# Fitting a nanobody to a bacterial DUF2835 family protein

The site on this bacterial DUF2835 family protein posed a mixed chemical problem. Its helices and loops presented leucines, a valine and a tyrosine alongside several arginines and an aspartate. Covering nonpolar groups is generally favorable, whereas taking water away from a charge is costly unless a new partner compensates. A binder had to manage both on one surface.

Target sequence: MFVRLAISQEELLRLYRGSARTVSALAEDGRRIRFPADALRRLVTDKGVYGQFVIEFDDQHKLVSIQPSSKG

Starting nanobody (VHH): QVQLQESGGGLVQAGGSLRLSCAASGTTGDIDYEGWYRQAPGKQREWVAGIIFERLILYADFVKGRFTISRDNAKNTVFLQMNSLKPEDTAVYYCNRQESYSPPDDDPWGKGTQVTVSS

Structure prediction before any mutation:
Amino acid sequence: MFVRLAISQEELLRLYRGSARTVSALAEDGRRIRFPADALRRLVTDKGVYGQFVIEFDDQHKLVSIQPSSKG
Amino acid sequence: QVQLQESGGGLVQAGGSLRLSCAASGTTGDIDYEGWYRQAPGKQREWVAGIIFERLILYADFVKGRFTISRDNAKNTVFLQMNSLKPEDTAVYYCNRQESYSPPDDDPWGKGTQVTVSS
């Protein structure tokens, strides 16, 4: 599924200052998704996490992968 | 288990400098977050500075360029360089570290190091 993320540096900080460490986002197909914030490690830039991503979950709703989308 | 030990605190006159250290041991994974907090008597613990994913550095507004957070990867140690110290910076300073794939409930805190700034 496709998700567009716009997570600023300050939003990332709030995740780690708090206890939840879970990203909640709305997928492009309208489904609400949740995944661990540490999955953002390989996606982060100096600005935060921005762009369109392809995300995959298993049958137990655990994150399998999240990767940048070439679809832009 | 990850264990944290703060050091480098002490008594200093206003306008002075101190460098705090946070040495980590028992580490098993990548570092998601390293942060400094402080707590003055009768006040709530407040966030001072943090490093996210070993690359994104952020400071609380009250720091105003006076403090610098950094790390030495070889020593597994995080520093807080504190310059232009003011009496209101007097507090116990704590570090916190969060590793990848660790349960949030297991996040260690150090025992703290006292910083006292005299006028």
């Amino acid at each position: 599924m496709f998700v567009r993320l716009a997570i600023s540096q300050e939003e990332l900080l709030r995740l780690y200052r708090g206890s939840a460490r879970t990203v909640s986002a709305l997928a492009e197909d309208g489904r609400r998704i949740r995944f661990p914030a540490d999955a953002l490690r390989r996606l982060v830039t100096d600005k935060g996490v921005y762009g369109q991503f392809v995300i995959e979950f298993d049958d137990q709703h655990k994150l399998v992968s999240i990767q940048p989308s070439s679809k832009g | 288990q990850v264990q944290l030990q703060e050091s480098g605190g002490g008594l200093v006159q206003a306008g002075g400098s101190l460098r705090l250290s946070c040495a980590a041991s028992g580490t098993t994974g990548d570092i998601d977050y390293e942060g400094w907090y402080r707590q003055a008597p009768g006040k709530q613990r407040e966030w001072v500075a943090g490093i996210i994913f070993e690359r994104l550095i952020l400071y609380a507004d009250f720091v105003k360029g006076r403090f610098t957070i950094s790390r030495d990867n070889a020593k597994n140690t995080v520093f807080l360089q504190m310059n232009s110290l003011k009496p209101e910076d007097t507090a116990v300073y704590y570090c916190n570290r969060q590793e990848s794939y660790s349960p949030p409930d297991d996040d260690p805190w150090g025992k703290g190091t006292q910083v006292t700034v005299s006028s």

All structures and effects on binding were computed predictions, presumably reasonable estimates but never measured. Residues are numbered sequentially along each chain, without an antibody numbering scheme. Each step was made on the running best, initially the starting nanobody.

## 1. Histidine in place of Leu58

Leu58, in the binder's CDR2 loop, lay against the target's Gln9 and Leu13. Histidine improved predicted binding, and this design became the running best.

His58 kept both contacts and added a hydrogen bond to Gln9. Elsewhere, binder Tyr33 and Tyr37 gained contacts with target Arg17, while binder Leu56 lost target Asp46. Histidine probably suited this spot because its ring offers both a packing surface and polar nitrogens.

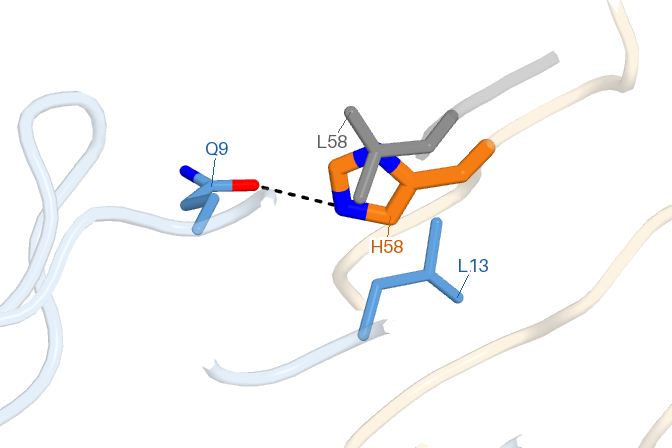
Binder Leu58 (old, gray) and histidine (new, orange), with target Gln9 and Leu13 in blue. Each close-up shows one of several predicted models, with close polar atoms joined by dashes; the text counts only contacts that most of the models share.

## 2. Arginine in place of Tyr33

In CDR1, Tyr33 rested on the target's Tyr16 and Arg17. Predicted binding was greatly reduced by arginine, and the substitution was dropped.

The binder could no longer be placed reliably, so its new contacts were unknown. Losing an aromatic ring and bringing a positive charge near Arg17 were both plausible costs.

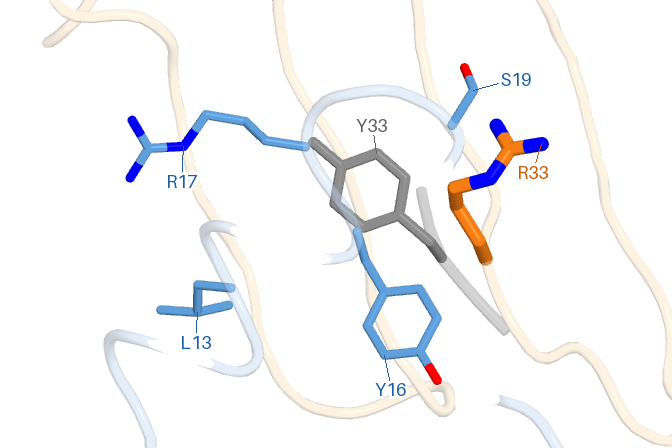
Arginine in place of binder Tyr33, with target Leu13, Tyr16, Arg17 and Ser19.

## 3. Arginine in place of Ile52

Ile52 of CDR2 covered a nonpolar patch formed by target Leu12, Leu13 and Tyr16. Arginine sharply reduced predicted binding and was not kept.

No dependable arrangement of the complex emerged. The patch probably offered too little to repay the cost of stripping water from a long, charged side chain.

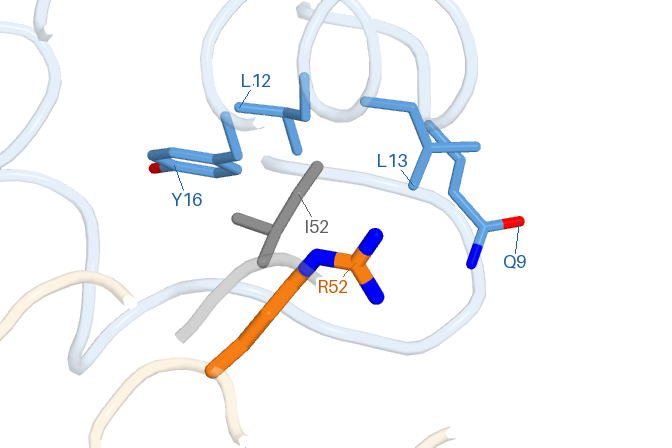
Arginine in place of binder Ile52, with target Gln9, Leu12, Leu13 and Tyr16.

## 4. Isoleucine in place of Asp32

Asp32 of CDR1 touched target Tyr16 and formed a salt bridge with Arg41, although it also lay near the target's negative Asp38. With isoleucine, predicted binding was greatly reduced, and the running best stood.

The binding geometry became uncertain. The salt bridge may have been worth much more than any relief from repulsion by Asp38.

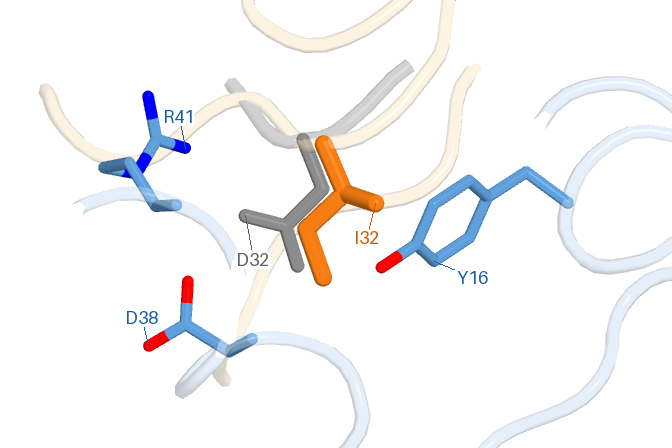
Isoleucine in place of binder Asp32, with target Tyr16, Asp38 and Arg41.

## 5. Glutamine in place of Leu56, threonine in place of Ser100

Leu56 of CDR2 leaned on target Gln9 and Val44, while Ser100 of CDR3 only grazed target Asp38 and Arg41. Together, the substitutions strongly reduced predicted binding, and neither was retained.

Thr100 settled against Asp38, but Gln56 made only glancing contacts, and binder His58 lost its hydrogen bond to Gln9. Looser packing at position 56 was a possible cause, though the two effects could not be separated.

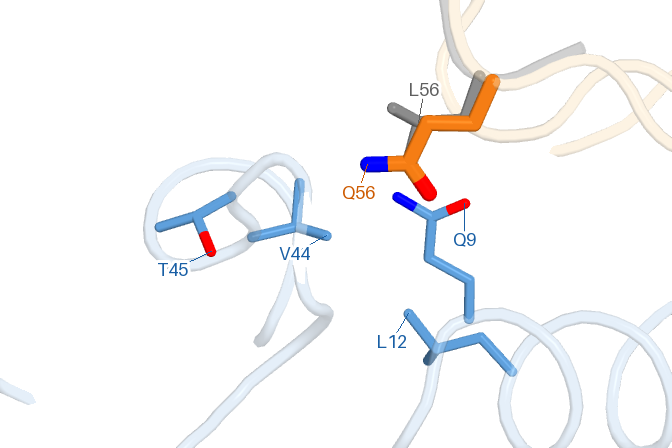
Glutamine in place of binder Leu56, with target Gln9, Leu12, Val44 and Thr45.

## 6. Threonine in place of Leu56

This step changed only Leu56, the neighbor of target Gln9 and Val44. Predicted binding was reduced, so leucine stayed.

Thr56 reached Gln9 but not Val44. Binder His58 again lost its hydrogen bond, and binder Phe53 lost contact with target Asp38. Threonine was probably too short to span the surface that leucine covered.

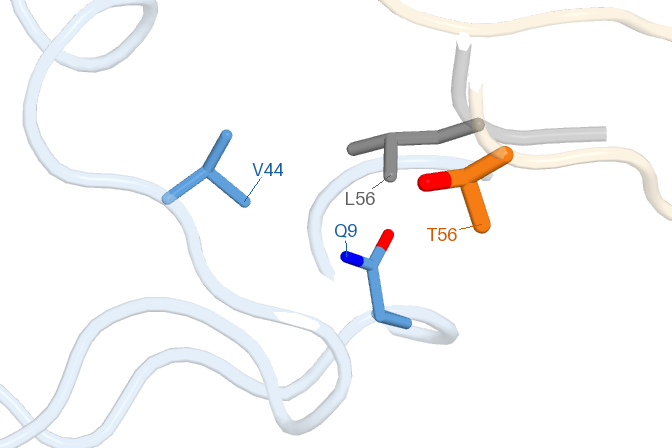
Threonine in place of binder Leu56, with target Gln9 and Val44.

## 7. Arginine in place of Leu56

The same leucine, lying against target Gln9 and Val44, was next exchanged for arginine. A large reduction in predicted binding followed, and the substitution was discarded.

Arg56 contacted target Val44 and Thr45 and formed a salt bridge with Asp46, while the backbone of binder Tyr101 gained a hydrogen bond to target Asp38. However, Gln9 lost both its packing with position 56 and its bond to His58. That bond vanished in every Leu56 variant, suggesting that leucine helped hold Gln9 in position.

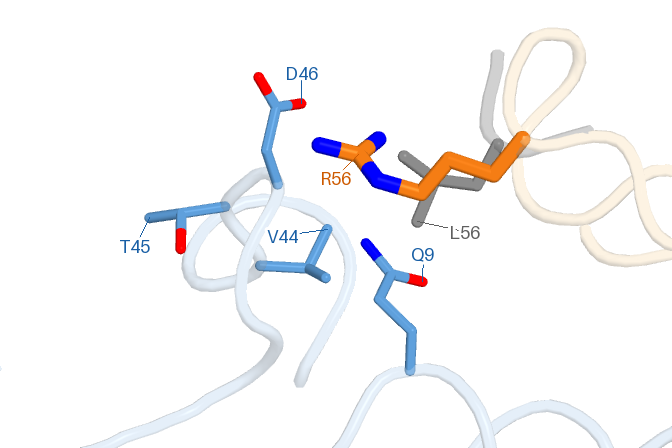
Arginine in place of binder Leu56, with target Gln9, Val44, Thr45 and Asp46.

## 8. Phenylalanine in place of Tyr33

This substitution removed the hydroxyl from the ring that touched target Tyr16 and Arg17. Predicted binding was essentially unchanged, and the running best kept tyrosine.

Phe33 preserved both contacts, and binder Asp30 came against target Arg41. The ring therefore seemed to matter more than its hydroxyl.

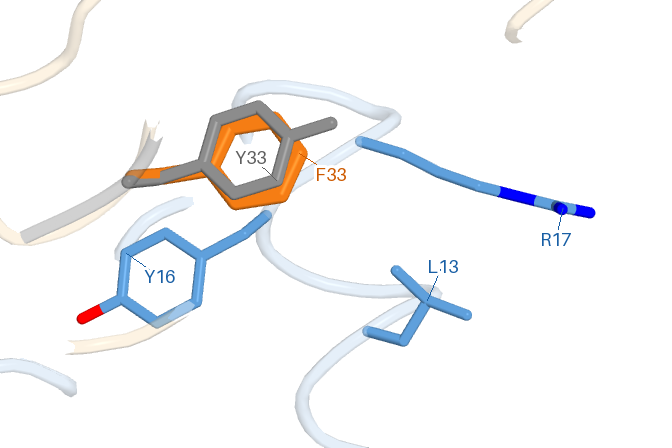
Phenylalanine in place of binder Tyr33, with target Leu13, Tyr16 and Arg17.

## 9. Tyrosine in place of Pro104

Pro104 of CDR3 sat against target Arg21. Tyrosine reduced predicted binding and was set aside.

Tyr104 found no consistent partner on the target. Arg21 lost its hydrogen bond to binder Gln98 and gained one to the backbone of binder Glu99. Proline restricts backbone motion, so it may have supported a loop shape suited to Arg21.

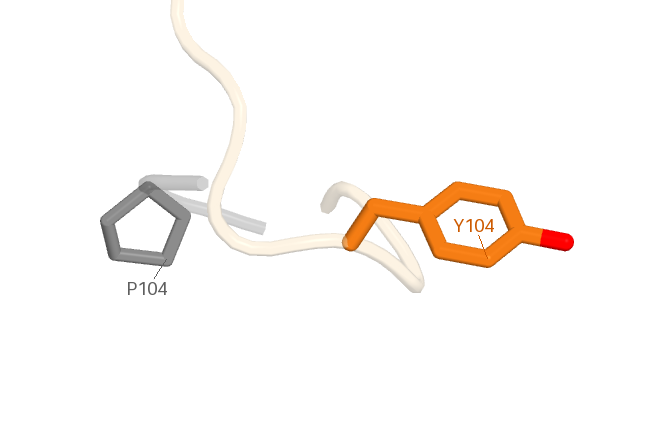
Tyrosine in place of binder Pro104, with the old binder overlaid on the new pose and no target residue near enough to draw.

## 10. Glutamate in place of Asp30

Asp30 of CDR1 only brushed target Arg41. Lengthening it to glutamate left predicted binding about the same, and aspartate remained.

Glu30 lay against Arg41 and formed a salt bridge with it. The attraction may have been offset by the cost of dehydrating and ordering a flexible side chain, a reminder that an extra contact need not bring a net gain.

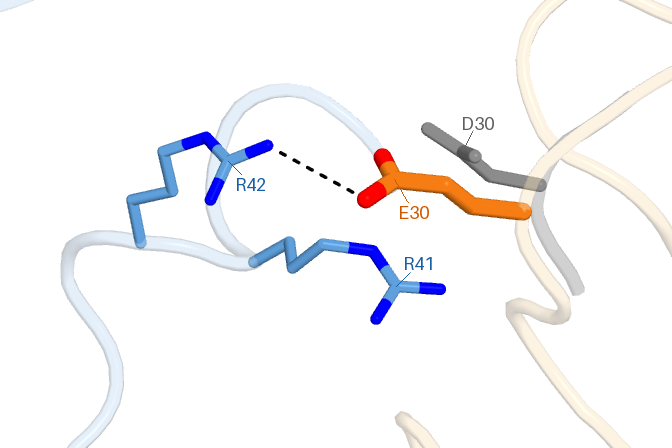
Glutamate in place of binder Asp30, with target Arg41 and Arg42.

## 11. Valine in place of Tyr33

Here a small, branched side chain replaced the ring beside target Tyr16 and Arg17. Predicted binding was severely reduced, and tyrosine was retained.

The prediction gave no trustworthy placement of the binder. Since phenylalanine had been tolerated, nonpolar character alone appeared insufficient, and the position probably needed the reach and flat face of a ring.

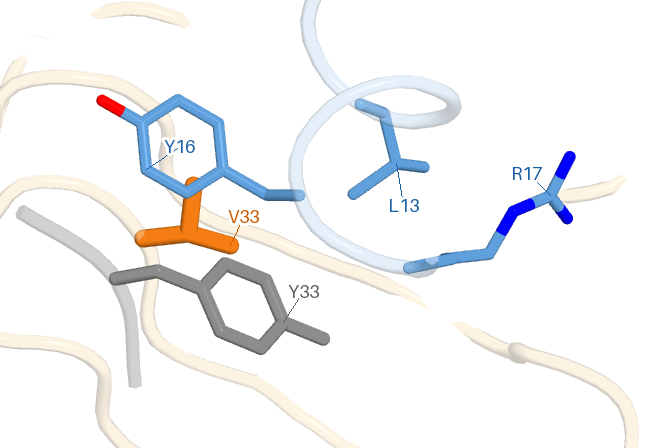
Valine in place of binder Tyr33, with target Leu13, Tyr16 and Arg17.

## 12. Tryptophan in place of Tyr33, leucine in place of Asp107

Tyr33 contacted target Tyr16 and Arg17, and Asp107 of CDR3 formed a salt bridge with target Arg21. The pair of substitutions left predicted binding roughly unchanged and was not carried forward.

Trp33 kept the old contacts, reached target Leu13 and hydrogen-bonded to the Tyr16 backbone. Binder Asp30 and Tyr101 also gained contacts. Leu107, however, had no stable partner, and binder Gln98 lost its hold on Tyr16 and Arg21. Gains and losses may have cancelled, but neither substitution was tested alone.

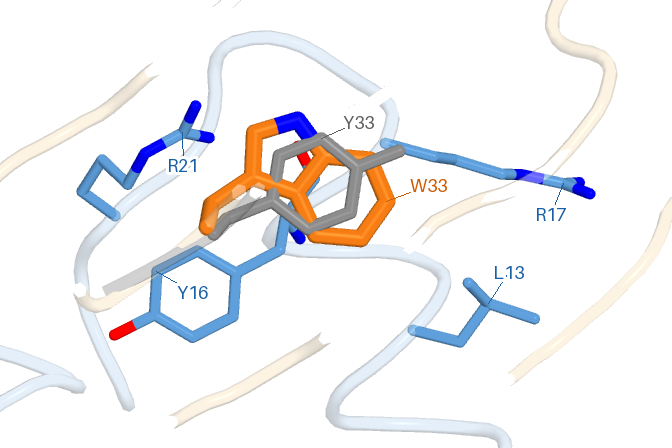
Tryptophan in place of binder Tyr33, with target Leu13, Tyr16, Arg17 and Arg21.

## 13. Tryptophan in place of Pro104

Pro104, still resting on target Arg21, was exchanged for the largest aromatic side chain. The result was reduced predicted binding, so proline stayed.

Trp104 hardly reached Arg21, which again traded its hydrogen bond with binder Gln98 for one with the Glu99 backbone. Tyrosine had caused the same shift, suggesting that loop shape counted for more here than side-chain area.

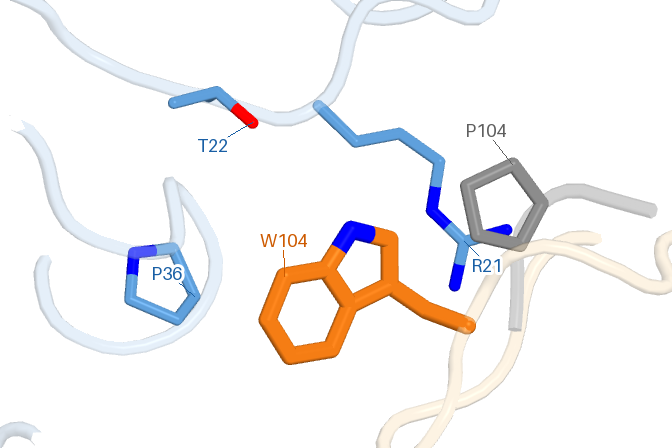
Tryptophan in place of binder Pro104, with the old binder overlaid on the new pose beside target Arg21, Thr22 and Pro36.

## 14. Methionine in place of Gln98

Gln98 of CDR3 lay along target Arg21 and hydrogen-bonded both to it and to the backbone of target Tyr16. Predicted binding improved with methionine, which joined the running best.

Met98 gave up those bonds and nestled against target Tyr16, Ser19 and Arg21. New hydrogen bonds linked binder Asp32 to Tyr16 and binder Ser100 to target Asp38, and binder Asp30 met target Arg41. Binder Tyr33 and Tyr37 lost their contacts with target Arg17. A flexible, nonpolar chain probably fitted this surface better, although the surrounding adjustments may also have contributed.

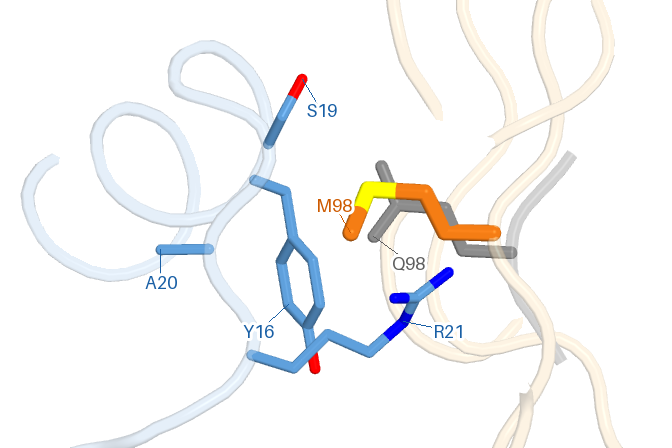
Methionine in place of binder Gln98, with target Tyr16, Ser19, Ala20 and Arg21.

## 15. Arginine in place of Asp30, methionine in place of Ser102

Asp30 now rested on target Arg41, while Ser102 of CDR3 skimmed target Arg21. The two substitutions improved predicted binding, and both entered the running best.

Arg30 formed a salt bridge with target Asp38 and stayed against Arg41 despite their like charges. Met102 hydrogen-bonded to Arg21 through its backbone, so any role for its side chain may have been indirect. Either substitution, or both, could have produced the gain.

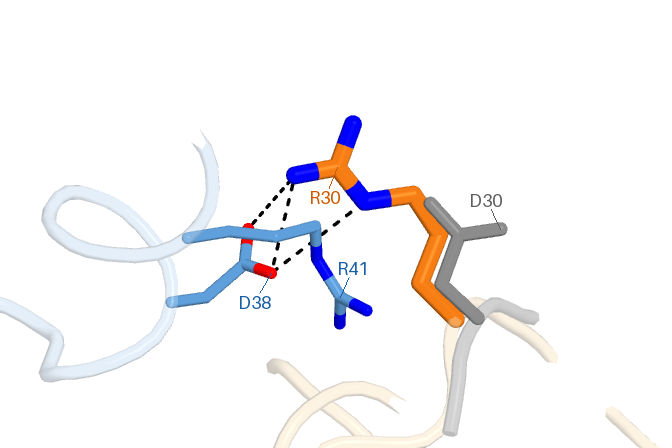
Arginine in place of binder Asp30, with target Asp38 and Arg41.

## 16. Methionine in place of Arg30

Arg30 paired with target Asp38 while lying against the positive Arg41. Uncharged methionine reduced predicted binding, and arginine was kept.

Met30 still touched Arg41, but the salt bridge disappeared. So did hydrogen bonds from binder Asp32 and Glu99, and the packing of binder Ser100 against Asp38. Arginine's attraction to Asp38 apparently outweighed its repulsion from Arg41, though this comparison left the contribution of Met102 unresolved.

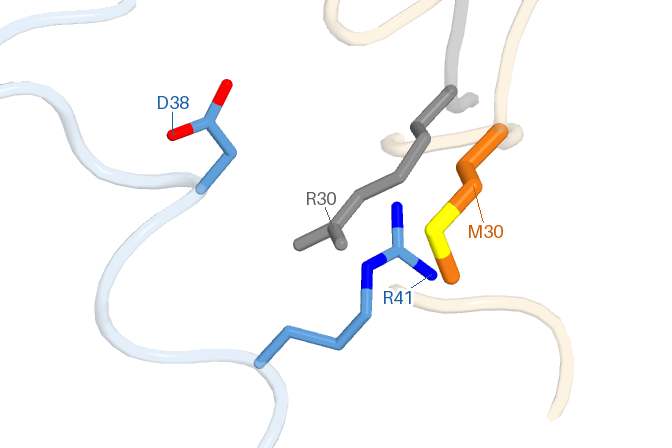
Methionine in place of binder Arg30, with target Asp38 and Arg41.

## 17. Arginine in place of Asp107

This substitution reversed the charge of Asp107, the salt-bridge partner of target Arg21. Predicted binding was reduced, leaving the running best as it was.

Arg107 hydrogen-bonded to target Ser19 instead. Replacing an attraction with a like charge near the target's arginines probably explained the cost. The bridge itself may not have been indispensable, since step 12 had lost it without a net penalty, albeit alongside another substitution.

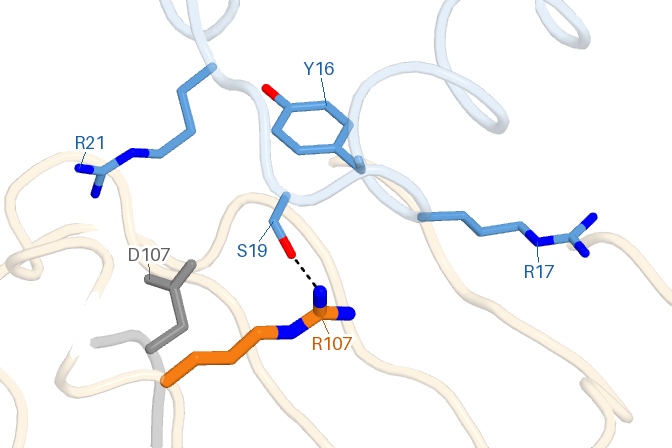
Arginine in place of binder Asp107, with target Tyr16, Arg17, Ser19 and Arg21.

## 18. Phenylalanine in place of Tyr33

In the current running best, Tyr33 lay against target Tyr16 alone. Phenylalanine made no appreciable difference to predicted binding and was not adopted.

Phe33 touched both Tyr16 and target Leu13. As in step 8, the hydroxyl seemed dispensable, even though the surrounding interface had changed.

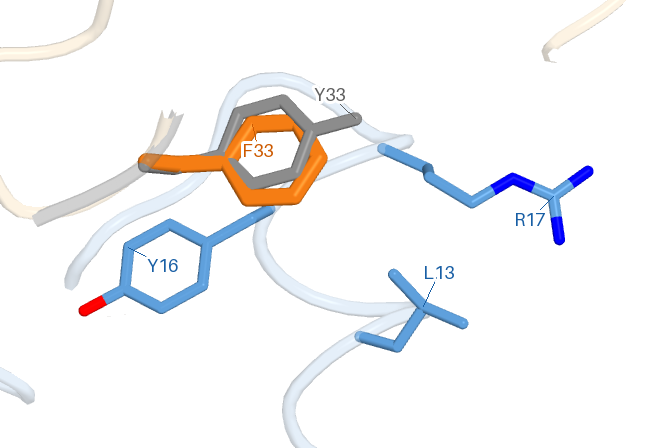
Phenylalanine in place of binder Tyr33, with target Leu13, Tyr16 and Arg17.

## 19. Leucine in place of Phe53

Phe53 of CDR2 sat among target Tyr16, Ala37, Asp38, Leu40, Arg41 and Val44. Leucine greatly reduced predicted binding, and phenylalanine remained.

The variant's position on the target was too uncertain to assign contacts. Although also nonpolar, leucine probably could not fill the space between the target's helices as the broad ring had.

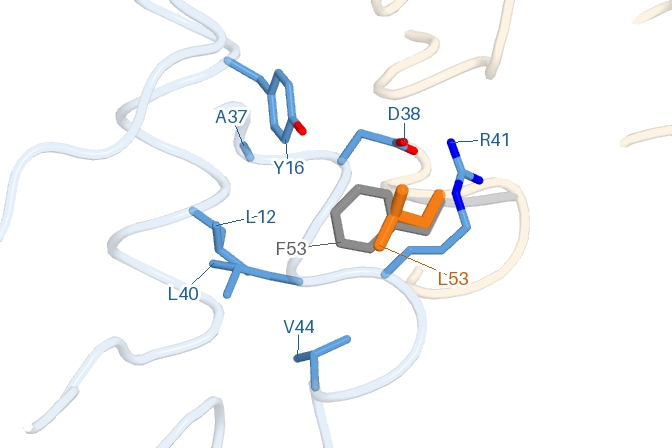
Leucine in place of binder Phe53, overlaid on the earlier design's pose with target Leu12, Tyr16, Ala37, Asp38, Leu40, Arg41 and Val44.

## The overall best design

The best design came from step 15 and carried Arg30, His58, Met98 and Met102. Its predicted binding was greatly improved over the start, and its interface was modelled with confidence.

Final sequence: QVQLQESGGGLVQAGGSLRLSCAASGTTGRIDYEGWYRQAPGKQREWVAGIIFERLIHYADFVKGRFTISRDNAKNTVFLQMNSLKPEDTAVYYCNRMESYMPPDDDPWGKGTQVTVSS

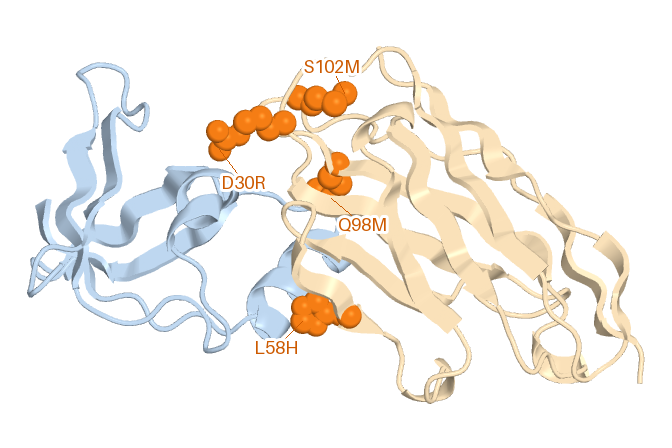
The whole final complex, with the target pale blue, the binder pale orange and side chains that differ from the start as orange spheres.

## What this target wants from a binder

The predictions favored a closely fitted nonpolar center. Binder Ile52 covered target Leu12, Leu13 and Tyr16, and binder Phe53 reached from Tyr16 to the helix bearing Arg41. Binder position 33 called for an aromatic ring, with tyrosine and phenylalanine about equal. Near target Gln9, the preferred binder residues were leucine at 56 and a hydrogen-bonding histidine at 58, while methionine at 98 suited the surface from target Tyr16 to Arg21.

Around that center, the predictions favored complementary charges: binder Asp32 with target Arg41, binder Arg30 with target Asp38 and, less certainly, binder Asp107 with target Arg21. Proline was preferred at binder position 104, whereas Met102 was supported only as part of a pair.

The binder changes to avoid, on these predictions, were arginine at 33, 52, 56 or 107, small aliphatic replacements for the rings at 33 and 53, threonine at 56, large aromatics at 104, and nonpolar replacements for Arg30 or Asp32. New salt bridges did not reliably improve predicted binding, so each had to be weighed against the packing and hydrogen bonds it displaced.